Target, a response regulatory domain-containing protein from Prevotellaceae: MEKYKVLIVDDIPDNINMITEMIKDFDLDVKTTNGGKEAIELVESFKPNIILLDLMMPGVNGWDVIDYVRSKYSKTDIAIIVVSLLSNKDNIDECYELGVNDYIIKPVLKARLTSSLDAHLKNIARNAKTADVSSQN

Starting nanobody, numbered sequentially along its chain: QVQLVESGGGMVQPGGSLRLSCAASGFTFSDYYMSWVRRAPGKGPEWVSTITPDGNNANYADSVKGRFTISRDNAKNTLYLQMNSLKPEDTALYYCAAREFSSRRRHWGQGTQVTVSS

A model of the two together, with the target as the first chain:
Amino acid sequence: MEKYKVLIVDDIPDNINMITEMIKDFDLDVKTTNGGKEAIELVESFKPNIILLDLMMPGVNGWDVIDYVRSKYSKTDIAIIVVSLLSNKDNIDECYELGVNDYIIKPVLKARLTSSLDAHLKNIARNAKTADVSSQN
Amino acid sequence: QVQLVESGGGMVQPGGSLRLSCAASGFTFSDYYMSWVRRAPGKGPEWVSTITPDGNNANYADSVKGRFTISRDNAKNTLYLQMNSLKPEDTALYYCAAREFSSRRRHWGQGTQVTVSS
Repeated sequence: MEKYKVLIVDDIPDNINMITEMIKDFDLDVKTTNGGKEAIELVESFKPNIILLDLMMPGVNGWDVIDYVRSKYSKTDIAIIVVSLLSNKDNIDECYELGVNDYIIKPVLKARLTSSLDAHLKNIARNAKTADVSSQN
Repeated sequence: QVQLVESGGGMVQPGGSLRLSCAASGFTFSDYYMSWVRRAPGKGPEWVSTITPDGNNANYADSVKGRFTISRDNAKNTLYLQMNSLKPEDTALYYCAAREFSSRRRHWGQGTQVTVSS
């Protein structure tokens, strides 16, 4: 019914399939896309609670998605978990400066991903960001 | 050639207000997402606010929402942060950051210090 919504964004289908398999035991409404432009559209139409976001995509890249989301949604409105090959400290720090919630370095370990996902799902439940009484009616 | 210069910081008592400015040069300001970021003593960077290139959409960290307002004047190449109802936990170095759409280009300033104490 009111499943939490996760958007997976990665331009490589095998990465999407792997991440989807790793999170299958969570009771989630999951959508996937392989491009940043479509990801931005899905932010508005699907309204994800969490975005699992690759950075390196052609055209509209992951940094563009972060900037778009943060121009409209806070870190508690939509959590952004970056999943990226980029492992140097400057790239990680930049993402946190732009308002990401977590950063996972590829290759993705299931334990790391599921721990991050679990923590952010619990934060969303605790904050009940959309707990405006009028929005429930 | 790109330059971001923050100003407007200073010391203020709790409950006070400050307005920060970030003057930009060397790039097409209106093509960039702009953000304010702060770094408190002994802490990592904290995202404060982001505004779209055209200035029509902006959002904030939960800790500052309702108290801070980001704005931009694209004719003057200047970004602003109006900070009201300041609290001691707002004490930090505040700097602006710019990111060009569909690019890995990024720029940041050196920052301006805000100190809230009594």

All structures and outcomes here come from computed predictions, not from measurements of binding.

## Candidate 1: positions 33 and 58

In the starting nanobody, our first reference, Tyr33 in CDR1 rests against target Asp67 and Tyr68, while Ala58 in CDR2 shares a backbone hydrogen bond with target Ser71. Is predicted binding worse or better with Tyr33 to Val and Ala58 to Leu?

Prediction: Far better. Val33 touches only Asp67, and Leu58 keeps the backbone bond. In the nanobody framework, Trp108 gains contact with target Leu98 and Glu94, hydrogen-bonding to the latter, while Trp47 loses target Lys75. The nanobody may be settling differently, though neither swap can be credited alone. Both carry forward in the new reference.

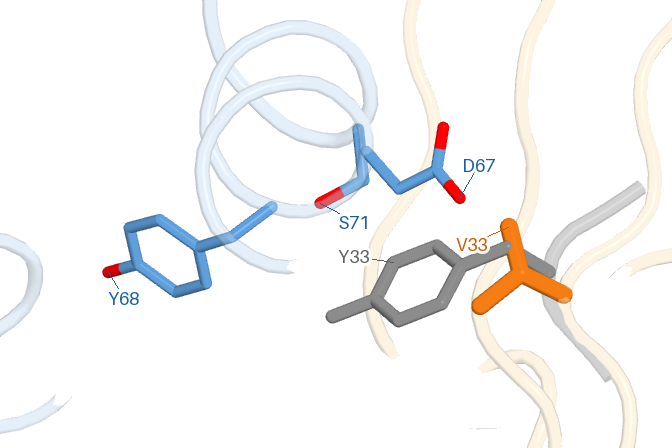
Tyr33 to Val, with the old side chain gray, the new one orange, and target Asp67, Tyr68 and Ser71 blue. Throughout, dashed lines are the polar contacts of just the one model drawn; only those that persist from model to model count as bonds in the text.

## Candidate 2: positions 50 and 106

The binder's Thr50 in CDR2 contacts target Arg70 and Ser71. Its Arg106 in CDR3 forms a salt bridge with target Asp67 and lies against Glu94 and Leu98. Is modelled binding preserved with Thr50 to Val and Arg106 to Lys?

Prediction: No, it's greatly reduced. No reliable bound arrangement emerges. Valine lacks threonine's hydroxyl, and lysine keeps the charge but not arginine's broad hydrogen-bonding tip, so either swap could be responsible.

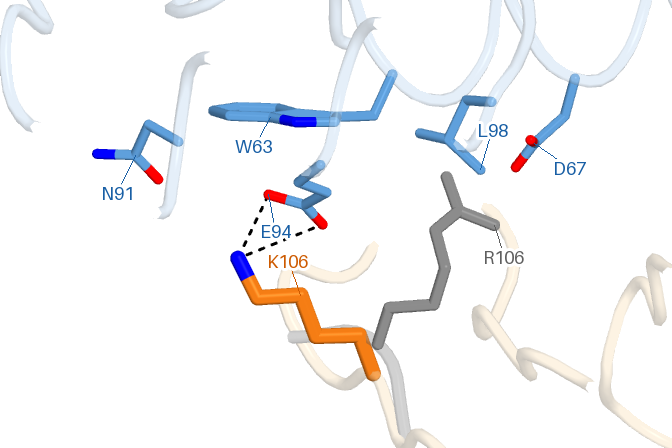
Arg106 to Lys, with target residues including Asp67, Glu94 and Leu98.

## Candidate 3: position 33

The reference's Val33 touches target Asp67. Is Val33 to Ile predicted to be an improvement?

Prediction: No, a large step backward. Ile33 still touches Asp67, but binder Asn59 loses its packing against target Ser71. The extra carbon might nudge neighbouring CDR2, although so small a contact change hardly explains the drop.

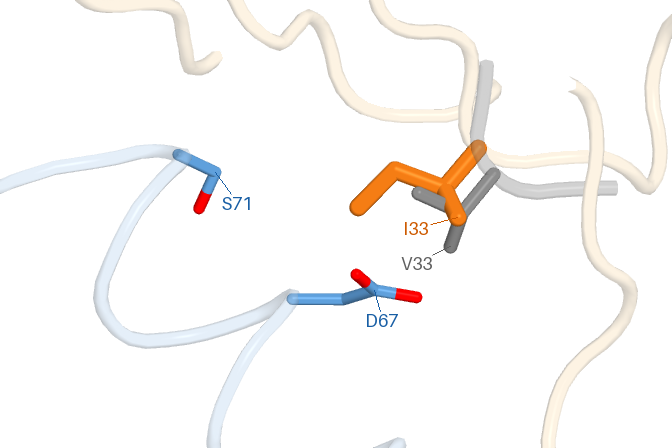
Val33 to Ile, beside target Asp67 and Ser71.

## Candidate 4: positions 103 and 104

In CDR3, Ser103 grazes target Asn61 and Trp63, and Arg104 lies against target Met56 and Trp63. Is predicted binding worse or better with Ser103 to Thr and Arg104 to Met?

Prediction: Far worse. The nanobody cannot be placed with confidence. Arginine can stack its charged end on an aromatic ring such as tryptophan's, so methionine may be a poor substitute, but the threonine could equally be the cause.

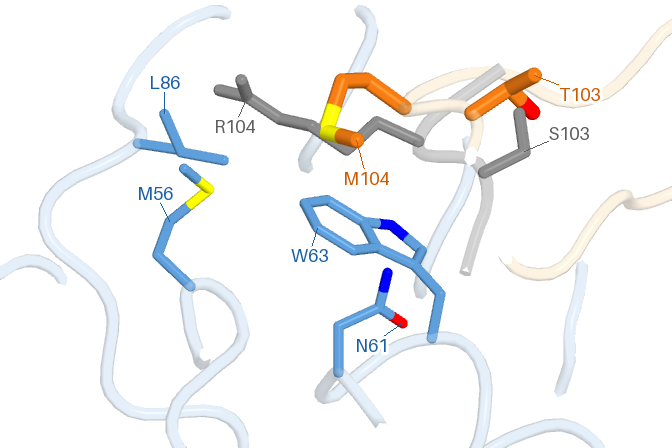
Ser103 to Thr and Arg104 to Met, laid onto the reference's pose, with target Met56, Asn61, Trp63 and Leu86.

## Candidate 5: position 99

Arg99 in CDR3 forms salt bridges with target Asp64 and Asp67, presses against Trp63 and Asp64, and hydrogen-bonds to the Trp63 backbone. Is modelled binding preserved in the Arg99 to Tyr variant?

Prediction: No, it's sharply reduced. The geometry of the complex becomes uncertain. Tyrosine offers bulk and a hydroxyl, but the two aspartates probably need a positive partner.

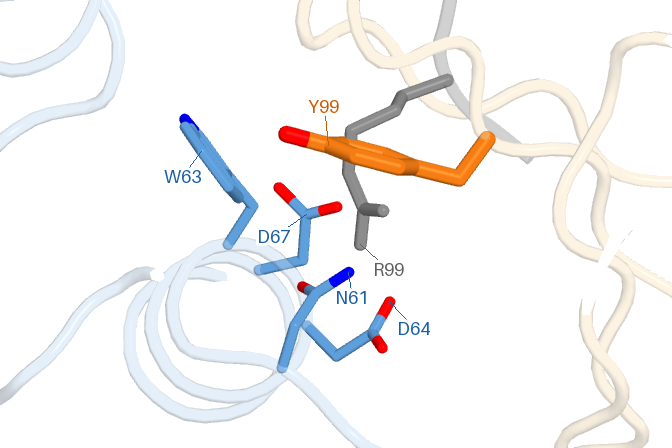
Arg99 to Tyr, with target Asn61, Trp63, Asp64 and Asp67.

## Candidate 6: position 59

Asn59 in CDR2 sits against target Ser71, Lys72 and Tyr73. It pairs backbone to backbone with Ser71 and also hydrogen-bonds to the Lys72 backbone. Is Asn59 to Glu predicted to improve on the reference?

Prediction: No, a major setback. No dependable docking is found. Glutamate is longer and cannot donate a hydrogen bond as an amide does, which likely matters more here than any attraction to the target's lysine.

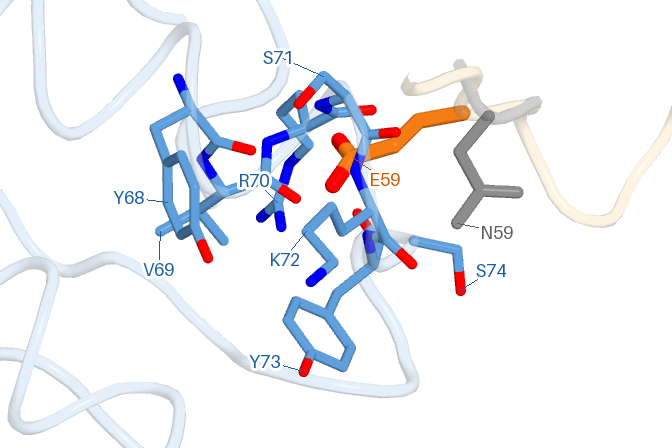
Asn59 to Glu, overlaid on the reference's pose, with target residues Tyr68 through Ser74.

## Candidate 7: position 52

Thr52 in CDR2 only brushes target Ser71. Is predicted binding worse or better with Thr52 to Tyr?

Prediction: Much worse. The binder's placement is too uncertain to assign contacts. A large ring may crowd the target helix that carries Ser71, since light contact need not mean spare room.

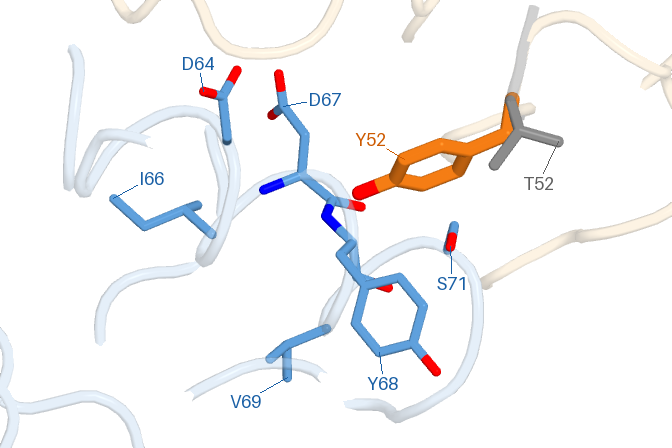
Thr52 to Tyr, laid onto the reference's pose, with target residues including Asp67, Tyr68 and Ser71.

## Candidate 8: position 103

Binder Ser103 makes only glancing contact with target Asn61 and Trp63. Is modelled binding preserved with Ser103 to Thr alone?

Prediction: No, it's greatly reduced. No convincing complex forms in the model. This swap is therefore enough to cause a large drop, which leaves the effect of Arg104 to Met in candidate 4 unknown. The sparse contacts offer no explanation, but threonine's branch next to the backbone may disturb the shape of CDR3.

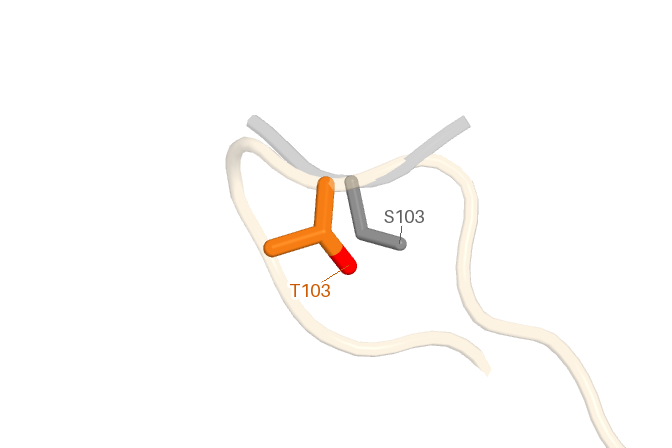
Ser103 to Thr, with no target residue near enough to draw.

## Candidate 9: position 103

The reference still has Ser103 at the fringe of target Asn61 and Trp63. Is Ser103 to Tyr predicted to be an improvement?

Prediction: No, a step backward. Tyr103 just reaches Asn61. Binder Ser102 loses its hydrogen bond to the target's Gly59 backbone, and binder Asn59 loses its packing against target Ser71. Tyrosine costs less than the smaller threonine, suggesting that loop geometry matters more than size alone.

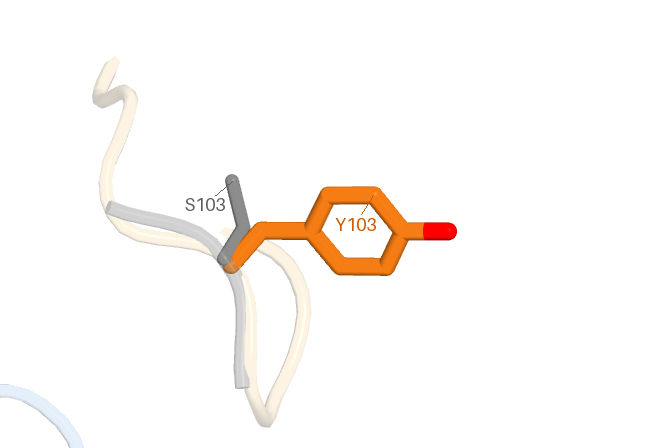
Ser103 to Tyr, with no target residue close enough to appear.

## Candidate 10: position 101

Phe101 in CDR3 leans on target Val60 and Asp64. Is predicted binding worse or better with Phe101 to Pro?

Prediction: Far worse. The model finds no trustworthy fit. Proline both removes the aromatic surface and constrains the backbone, so it may sacrifice packing and bend the loop at once.

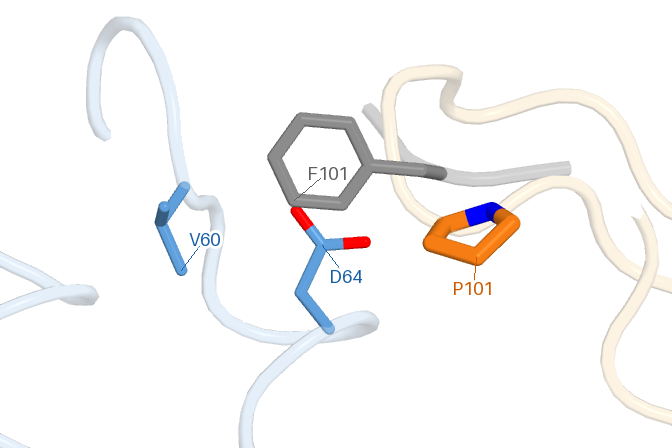
Phe101 to Pro, overlaid on the reference's pose, with target Val60 and Asp64.

## Candidate 11: position 102

Ser102 in CDR3 hydrogen-bonds to the backbone of target Gly59, while its own backbone bonds to target Asn61 and Asp64. Is modelled binding preserved in the Ser102 to Gly variant?

Prediction: Preserved and improved. Gly102 gives up the Gly59 bond but retains those to Asn61 and Asp64. Glycine allows backbone angles that other residues disfavor, so the loop may make these bonds with less strain. This candidate becomes the reference, carrying Val33, Leu58 and Gly102.

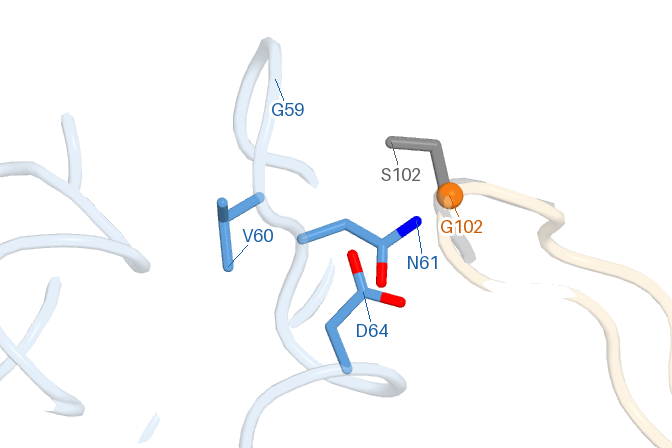
Ser102 to Gly, with target Gly59, Val60, Asn61 and Asp64.

## Candidate 12: position 33

In the new reference, Val33 still rests against target Asp67. Is Val33 to Ala predicted to be an improvement?

Prediction: No, a large step backward. The bound position is poorly defined. Alanine may leave a gap beside Asp67. With isoleucine also faring badly, the position seems to accept only a narrow range of sizes.

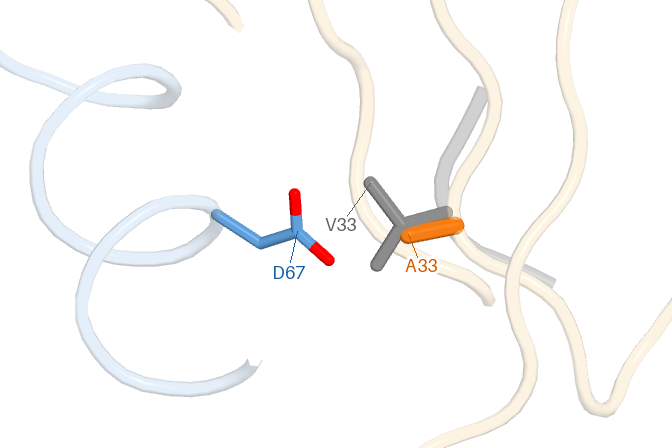
Val33 to Ala, beside target Asp67.

## Candidate 13: position 99

Binder Arg99 bridges target Asp64 and Asp67, and both touches and hydrogen-bonds to target Trp63. Is predicted binding worse or better with Arg99 to Leu?

Prediction: Much worse. No reliable interface remains to inspect. Leucine supplies neither charge nor side-chain hydrogen bonds. Together with the tyrosine result, this suggests that packing cannot replace arginine's polar network.

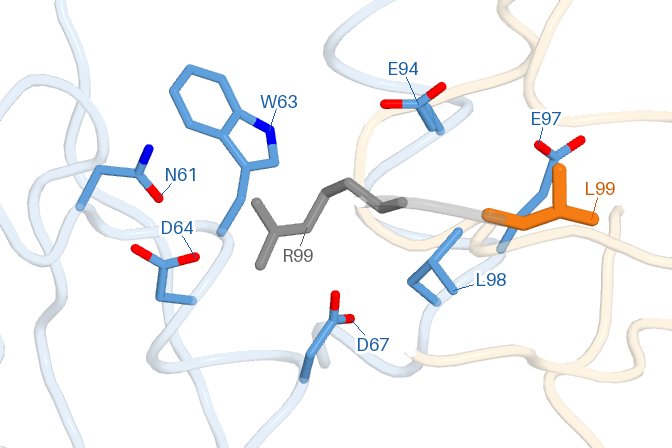
Arg99 to Leu, laid onto the reference's pose, with target residues including Trp63, Asp64 and Asp67.

## Candidate 14: positions 33 and 106

Binder Val33 touches target Asp67, while binder Arg106 forms a salt bridge with that aspartate and contacts target Glu94 and Leu98. Is modelled binding preserved with Val33 to Lys and Arg106 to Leu?

Prediction: No, it's sharply reduced. The nanobody has no well-supported placement. Adding a positive charge at 33 apparently does not make up for removing one at 106. Lysine may be too long, leucine cannot form the salt bridge, and the two effects cannot be separated.

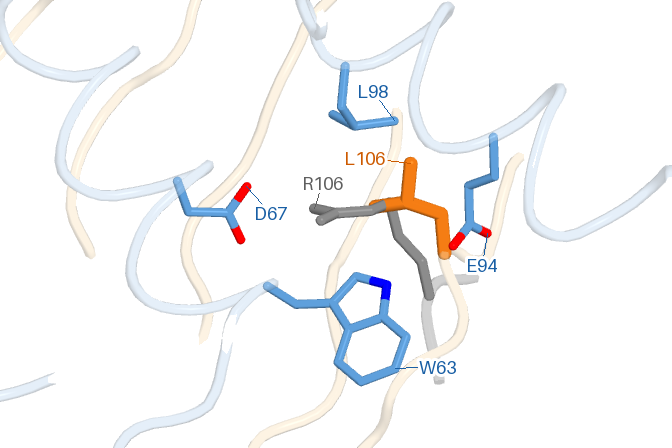
Arg106 to Leu, overlaid on the reference's pose, with target Trp63, Asp67, Glu94 and Leu98.

## Candidate 15: positions 101 and 106

In CDR3, Phe101 contacts target Val60 and Asp64, and Arg106 pairs with target Asp67 while touching Glu94 and Leu98. Is Phe101 to Val with Arg106 to Gln predicted to improve on the reference?

Prediction: No, a major step backward. How the two proteins meet is left unresolved. Valine covers less surface than phenylalanine, and glutamine is uncharged, so lost packing, lost charge pairing or both may be responsible.

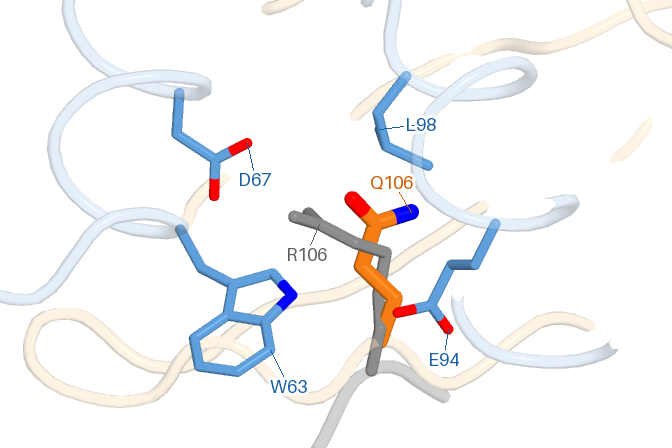
Arg106 to Gln, laid onto the reference's pose, with target Trp63, Asp67, Glu94 and Leu98.

## What the predictions favor

Candidate 11 ranks best overall and is predicted to bind far better than the start, with a confidently modelled interface. It combines Tyr33 to Val, Ala58 to Leu and Ser102 to Gly.

Final nanobody: QVQLVESGGGMVQPGGSLRLSCAASGFTFSDYVMSWVRRAPGKGPEWVSTITPDGNNLNYADSVKGRFTISRDNAKNTLYLQMNSLKPEDTALYYCAAREFGSRRRHWGQGTQVTVSS

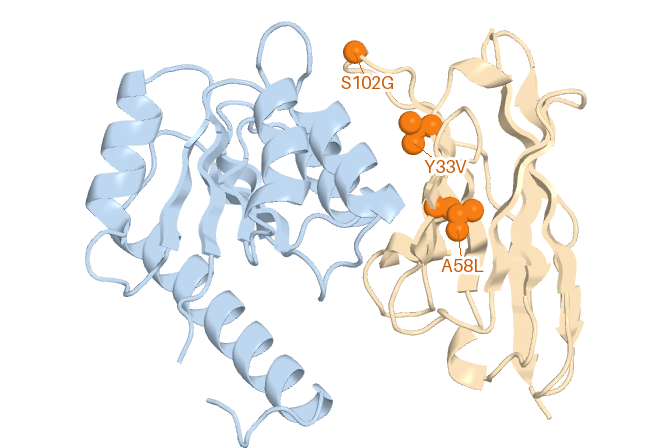
The final complex, with the target pale blue, the binder pale orange, and side chains that differ from the start as orange spheres.

The predictions favor a positively charged CDR3 facing the target's acidic helix, with Arg99 engaging Asp64 and Asp67. Binder Arg106 also pairs with Asp67, and Arg104 covers target Met56 and Trp63, though neither is tested alone. The same loop does best with aromatic Phe101, flexible Gly102 and small, unbranched Ser103.

Elsewhere on the binder, they favor valine at 33, compact threonine at 52, and asparagine at 59, which joins Leu58 in bonding to the target backbone. The framework contributes too: Trp47 lies against target Arg70 and Leu98, Arg39 pairs with target Glu97, and Trp108 contacts target Glu94, Glu97 and Leu98.

They argue against neutralizing the binder's Arg99, resizing Val33, or introducing a bulky ring at 52, an acid at 59, proline at 101, or threonine or tyrosine at 103. Even a residue that scarcely meets this target can be costly to swap.